The target is a putative Rickettsia 17 kDa surface antigen from Rhodospirillales, or possibly one domain of it.

Target sequence: MDAADNAGLQGALRQVAAKPVDEVVGWANPDSGKRGAVKILRDGYDSDNRPCREFHSVVILDKLYQHATGFLCRQPDGAWEVADLREFPLFRRPD

Starting nanobody, numbered sequentially along the chain: QVQLVESGGGLVQAGGSLRLSCAASGFTSNTIIMYWYRQAPGKEREWVAAILGSDGSTRYADSVKGRFTISRDNAKNTVYLQMNSLKPEDTAVYYCNVQEVRGLTTFDDYWGQGTQVTVSA

Predicted starting complex, target first:
């Protein structure tokens, strides 16, 4: 992931944090050819009672897919920060 | 059925301006990413500008930054490319490209037929 890829993903994560569960937000980087989407899976709280939202992310380059899950947790300043990111192995789709 | 209709191309002198439009219809998704690409004779198609459907954030190729502006009218499902300070190097067929994101792994790409922009010295 280059810097523009990360900016696209981070922008999508900021948006999806305010969306209903299962609503998809997409992003793309035409320079790298990467694109992706994120959605919220469920709402909850961490052990410190901070609001958290579990998300599912996919990054796509051509036929290569990388799924990831993680949590967006509300910080005291009101920002959402990513926690517990788990990336799955790259998966190549058939034609 | 999805349709993309480009317009606004033409012949203009260097330093001039043109405004391209791409009217999009037939989409069922609430997330659409819209692009302008261009292809000059003998060159590969290159992206020019992008606008994300969800937050309206924009990206530009380095060759057009400061001169071109992408914008979107969500009520009309239309994306615009305002091209200022045009140079002969901007001569190309300009294509509208729309990505419909319907799920985490469900992306559909749609292309218009293109509109010619010619910039004379």

All structures and effects described here are predictions from a model, and none has been tested by experiment.

The first design makes two swaps in the binder's CDR3, G to S at position 103 and F to L at position 107. The starting nanobody, which serves as the reference, has no reliable pose on the target, so neither original residue has known contacts. Predicted affinity is lower. The variant cannot be placed reliably either, leaving no structural explanation.

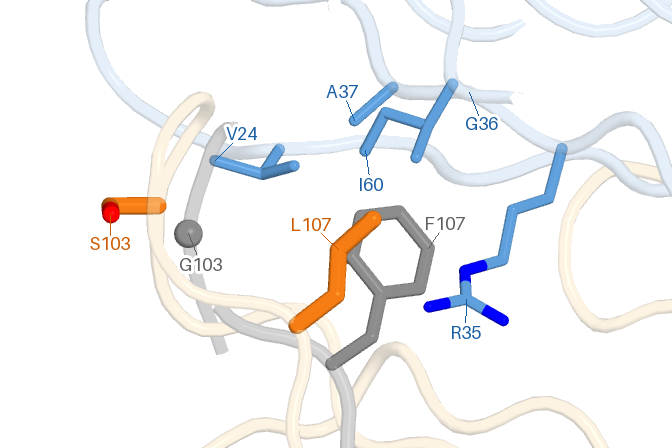
G to S at position 103 and F to L at position 107 near target V24, R35, G36, A37 and I60, with old side chains gray, new ones orange and target residues blue. The close-ups each come from a single predicted structure, whose polar contacts are dashed; the discussion ignores those that don't recur across predictions.

Design 2 changes D to T at position 55 in CDR2 and D to Q at position 109 in CDR3, where neither aspartate has an assigned partner. The pair is computed to be unfavorable. Two negative charges are removed, but the pose remains unresolved, so their role is unclear.

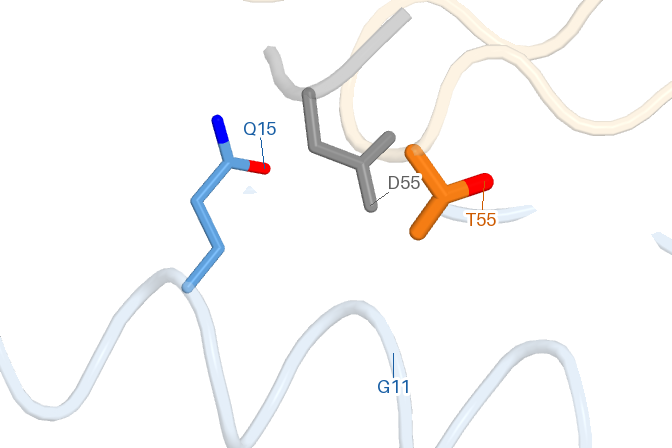
D to T at position 55, with target G11 and Q15.

In design 3, T to I at position 31 in CDR1 accompanies F to L at position 107, again without known contacts for the old residues. This is a poorer predicted binder, and it has no settled pose. Leucine at 107 is shared with the first design but is not tested alone.

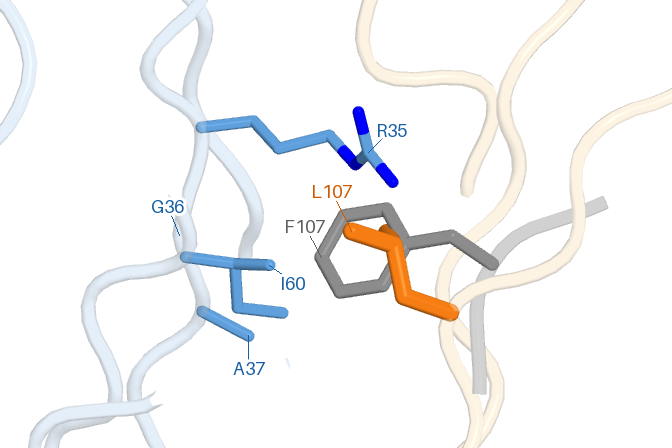
F to L at position 107, with target R35, G36, A37 and I60.

Design 4 returns to the same unplaced CDR3 with G to V at position 103 and F to E at position 107. Predicted affinity is lower than for the starting nanobody. Valine restricts the backbone and glutamate puts a charge in place of a hydrophobic ring, but no dependable contacts show which matters.

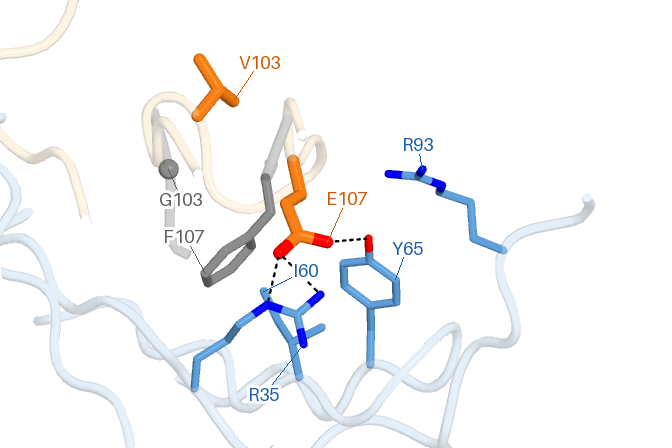
G to V at position 103 and F to E at position 107, with the old binder laid onto the new pose near target R35, I60, Y65 and R93.

Design 5 combines T to M at position 31 with L to Y at position 52 in CDR2, neither of which has defined contacts beforehand. The combination is computed to be favorable and becomes the reference. A defined pose now emerges, in which the binder's Y52 lies against target A28 and hydrogen bonds to its backbone, while its M31 makes no consistent contact. Tyrosine offers both a flat packing surface and a hydroxyl, which may help anchor CDR2, although the gain belongs to the pair.

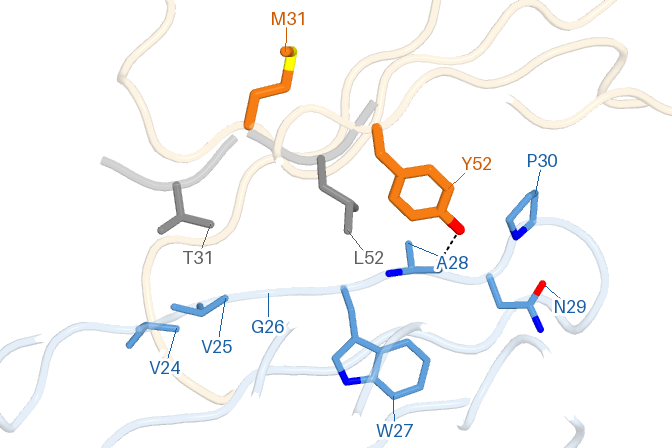
T to M at position 31 and L to Y at position 52, with target residues V24 through P30.

Design 6 changes R to H at position 59 in CDR2 and T to R at position 105 in CDR3. In the reference, the binder's R59 forms a salt bridge with target D31, and its T105 rests against target V58 and Y65. Predicted affinity is much lower, and the pose becomes uncertain. Histidine is shorter than arginine and mostly uncharged, so it probably cannot keep the salt bridge. A long, positive side chain may also fit poorly at 105.

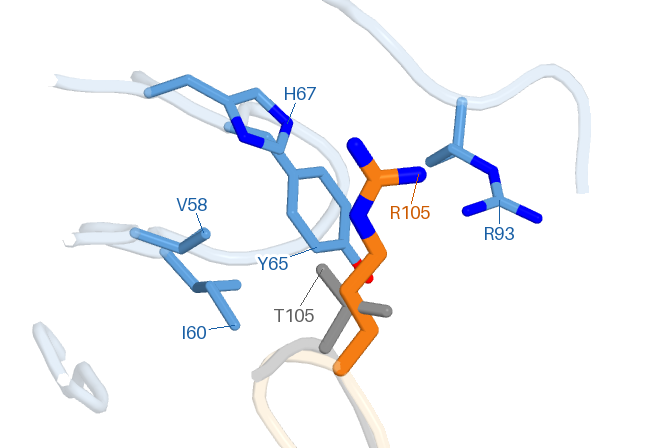
T to R at position 105, with target V58, I60, Y65, H67 and R93.

Design 7 pairs Y to V at position 52 with R to F at position 59, replacing the residues that hydrogen bond to target A28 and form the salt bridge with target D31. The result is a far poorer predicted binder with no dependable placement. Neither new side chain can make a polar bond, so CDR2 plausibly loses both attachments.

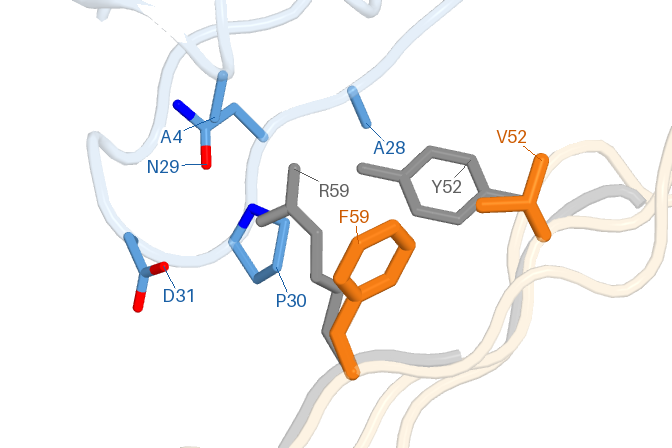
Y to V at position 52 and R to F at position 59, with the variant laid onto the reference pose near target A4, A28, N29, P30 and D31.

The swaps in design 8 are Y to F at position 52, which contacts target A28, and T to L at position 105, which contacts target V58 and Y65. They are computed to be unfavorable, and the model no longer settles on a pose. Phenylalanine keeps the ring but lacks the hydroxyl that probably bonds to the target backbone. Leucine also removes a polar group, so either swap could be responsible.

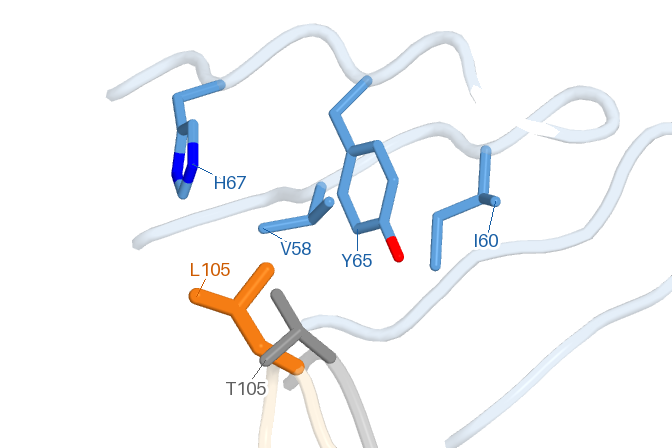
T to L at position 105, with target V58, I60, Y65 and H67.

Design 9 introduces G to L at position 103 and T to I at position 105. The glycine only grazes target V24 and A37, while the threonine sits on target V58 and Y65. Predicted affinity is far lower, with no reliable pose. Glycine may permit a bend in CDR3 that larger residues resist, consistent with the serine and valine designs. As with leucine, a more hydrophobic residue at 105 brings no evident benefit.

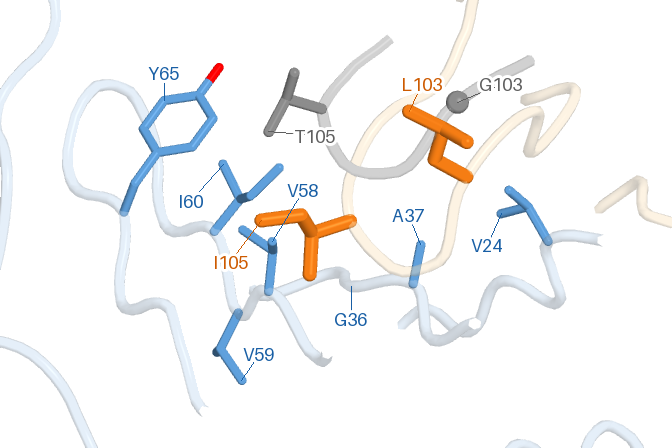
G to L at position 103 and T to I at position 105, with the variant laid onto the reference pose near target V24, G36, A37, V58, V59, I60 and Y65.

In design 10, Y to F at position 52 comes with V to A at position 101 in CDR3. The tyrosine bonds to target A28 and the valine touches target V24. This variant is a poorer predicted binder and cannot be placed with certainty. A second loss with phenylalanine supports a role for the tyrosine hydroxyl, though the smaller alanine may also give up useful packing.

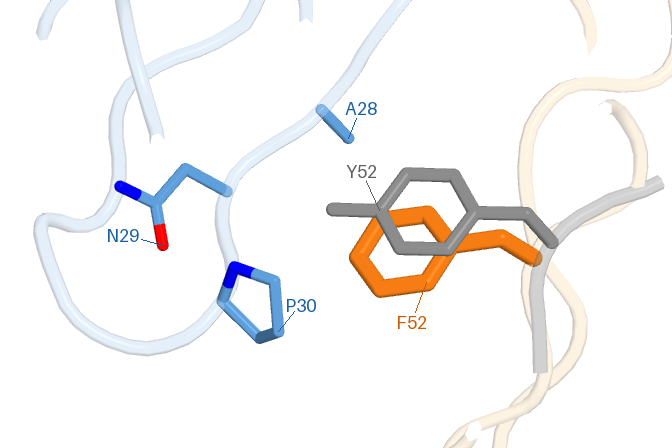
Y to F at position 52, with target A28, N29 and P30.

Design 11 makes two conservative swaps, I to L at position 33 in CDR1 and F to Y at position 107. The isoleucine contacts target A28, and the phenylalanine lies across target R35, G36 and I60. The changes are computed to be unfavorable and leave the pose unresolved. The surface under the ring may have little room for a hydroxyl, or leucine's different branching may disturb the fit of CDR1.

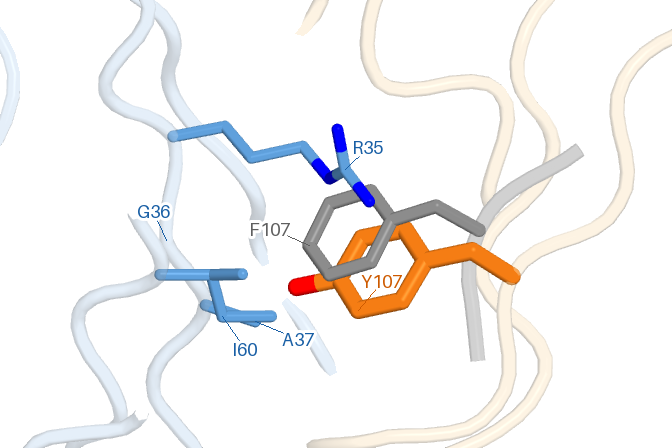
F to Y at position 107, with target R35, G36, A37 and I60.

Design 12 carries R to Y at position 59 and F to I at position 107, affecting the salt bridge to target D31 and the packing over target R35, G36 and I60. Predicted affinity is much lower, and no clear pose remains. Like histidine and phenylalanine, tyrosine at 59 lacks arginine's positive charge. Branched isoleucine is also unlikely to lie as flat as a ring over target G36, where the absence of a side chain exposes the backbone.

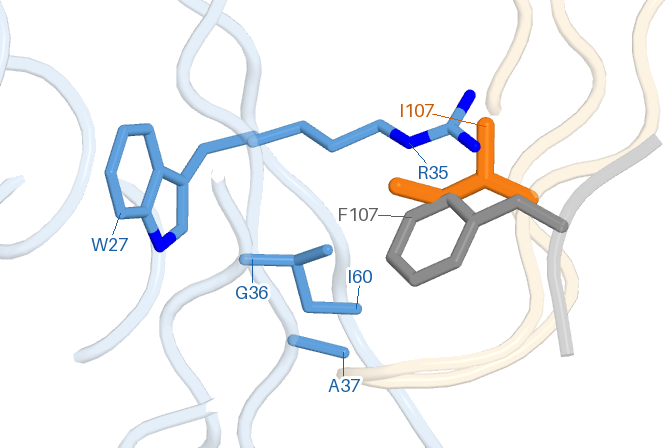
F to I at position 107, with the variant laid onto the reference pose near target W27, R35, G36, A37 and I60.

Design 13 changes I to V at position 33, next to target A28, and L to S at position 104 in CDR3. The leucine nestles among target A37, V38, K39, H56 and V58. The variant is a much poorer predicted binder, without a trustworthy pose. Small, polar serine would leave this patch of the target's strands largely uncovered. That is a likely cause, although valine also trims the side chain at 33.

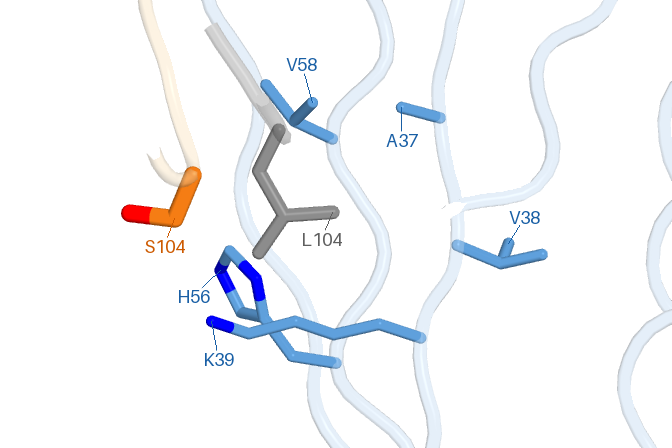
L to S at position 104, with target A37, V38, K39, H56 and V58.

Design 14 combines A to F at position 50 in CDR2 with T to E at position 105. The alanine makes only marginal contact with target P30, and the threonine packs against target V58 and Y65. The pair is computed to be strongly favorable and becomes the new reference.

The binder's F50 now packs against target P30, while its E105 keeps the threonine's contacts and also reaches target H67, forming a hydrogen bond. Elsewhere, the binder's framework residue W47 gains a hydrogen bond to target D31 and its F107 gains contact with target A37, while its Y52 stops packing against target A28. Aromatic rings stack well on proline, and glutamate can pack with its stem while accepting a hydrogen bond at its tip, which arginine, leucine and isoleucine side chains cannot do. Both swaps plausibly contribute, but their shares are unknown.

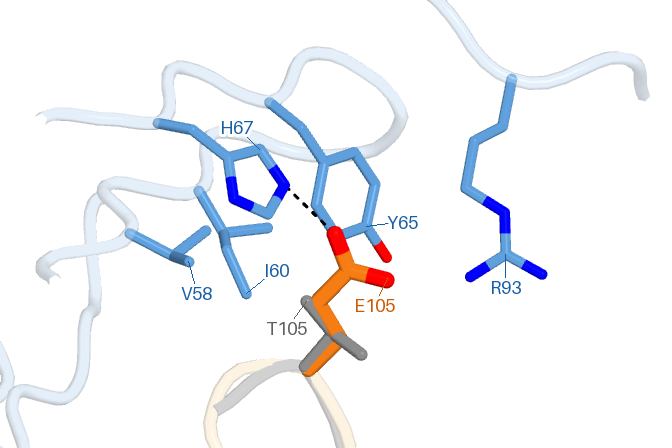
T to E at position 105, with target V58, I60, Y65, H67 and R93.

Design 15 makes the swaps L to Q at position 104 and F to L at position 107. The original leucine covers target A37, V38, K39, H56 and V58, and the phenylalanine covers target R35, G36, A37 and I60. Predicted affinity is far lower, and the binder loses its defined placement. Glutamine is close to leucine in size but polar like serine, suggesting that position 104 needs hydrophobicity as well as bulk. Losing the ring at 107 may add to the cost.

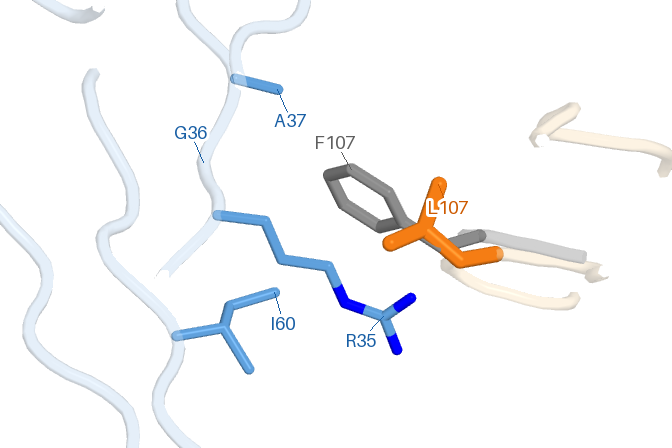
F to L at position 107, with the variant laid onto the reference pose near target R35, G36, A37 and I60.

Design 16 changes I to L at position 32 in CDR1 and G to S at position 53 in CDR2, where neither residue touches the target consistently. It is a better predicted binder and takes over as the reference. The new residues make no lasting contact either, so contacts do not explain the gain. An indirect effect on the shape of the two loops is possible.

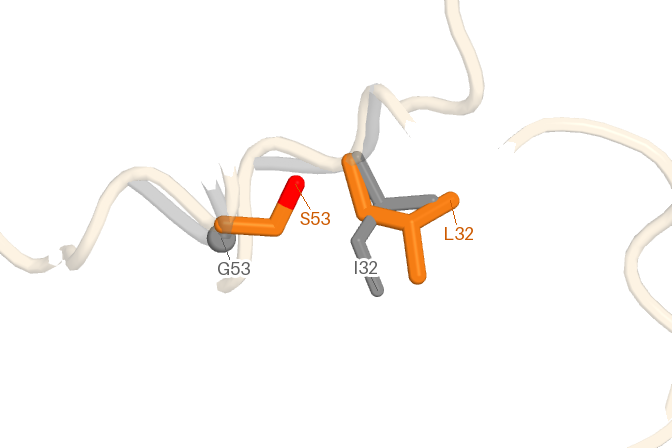
I to L at position 32 and G to S at position 53, with no target residue close enough to be drawn.

Design 17 pairs M to Q at position 31 with F to K at position 107. In the current reference the methionine lies against target V25 and G26, and the phenylalanine against target R35, G36, A37 and I60. These swaps are computed to be strongly unfavorable, and the pose is no longer well defined. Both replace nonpolar packing groups with polar ones, and lysine would also bring a positive charge close to target R35.

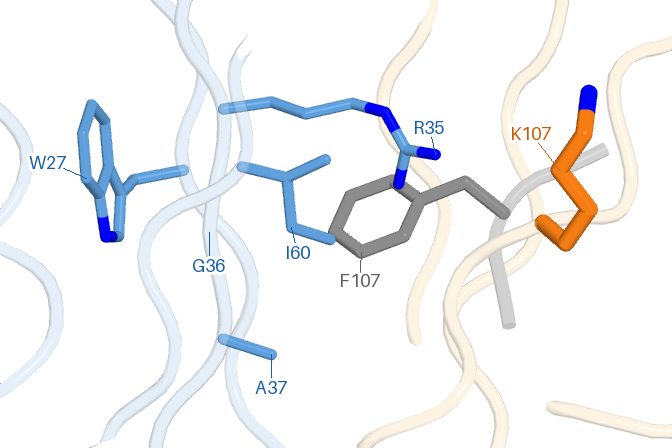
F to K at position 107, with target W27, R35, G36, A37 and I60.

Design 18 introduces I to A at position 33, which now contacts target W27, and F to H at position 107, which spans target R35, G36, A37 and I60. The result is a far poorer predicted binder with an uncertain pose. Alanine is probably too short to maintain the tryptophan contact, and histidine offers a smaller, more polar ring than phenylalanine.

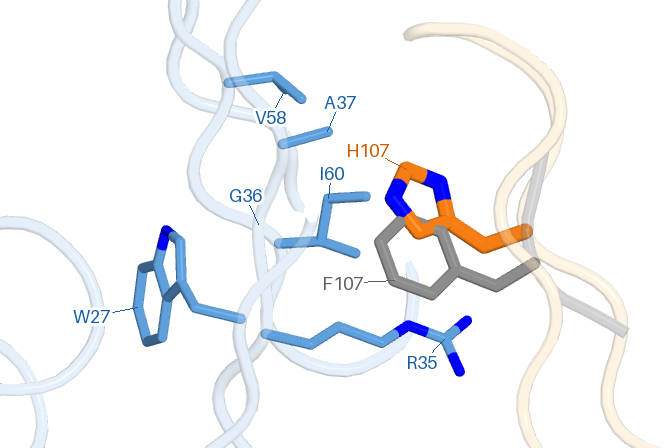
F to H at position 107, with target W27, R35, G36, A37, V58 and I60.

The best design overall is design 16, which has a well-defined modelled interface and much higher predicted affinity than the starting nanobody. It carries T to M at position 31, I to L at position 32, A to F at position 50, L to Y at position 52, G to S at position 53 and T to E at position 105.

Final sequence: QVQLVESGGGLVQAGGSLRLSCAASGFTSNMLIMYWYRQAPGKEREWVAFIYSSDGSTRYADSVKGRFTISRDNAKNTVYLQMNSLKPEDTAVYYCNVQEVRGLETFDDYWGQGTQVTVSA

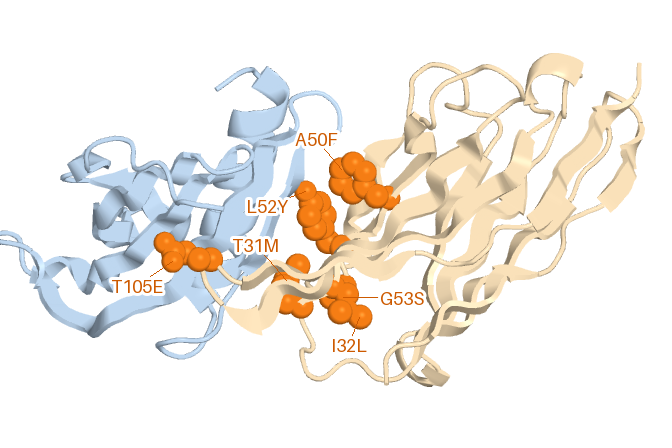
The final complex, with the target pale blue, the binder pale orange and side chains that differ from the start shown as orange spheres.

For this target, the predictions favor a CDR3 that covers the strands with hydrophobic side chains and has acidic ones alongside. Leucine at binder position 104 fills the patch around target A37, V38 and V58, and phenylalanine at 107 lies over target G36 and I60. Glutamate at 105 hydrogen bonds to target H67 and, in the final model, forms a salt bridge with target R93, while aspartate at 109 pairs with target R35.

Along target residues V25 to D31, the predictions favor nonpolar and aromatic packing supported by hydrogen bonds. The binder's M31, I33 and V101 cover target V25 to W27, and its Y35, W47 and F50 gather around target P30, with W47 also bonding to target D31. Tyrosine at 52 packs against target W27 and bonds to the backbone of target A28. The binder's S54 and D55 add hydrogen bonds to target Q15 in a helix.

The predictions argue against polar residues at binder position 104, arginine or aliphatic residues at 105, loss of the tyrosine hydroxyl at 52, and replacing I33, G103 or F107, even with similar residues. They also favor keeping arginine at 59, although its salt bridge to target D31 is not among the final contacts. Because every design changes two residues at once, these preferences for individual positions remain inferences.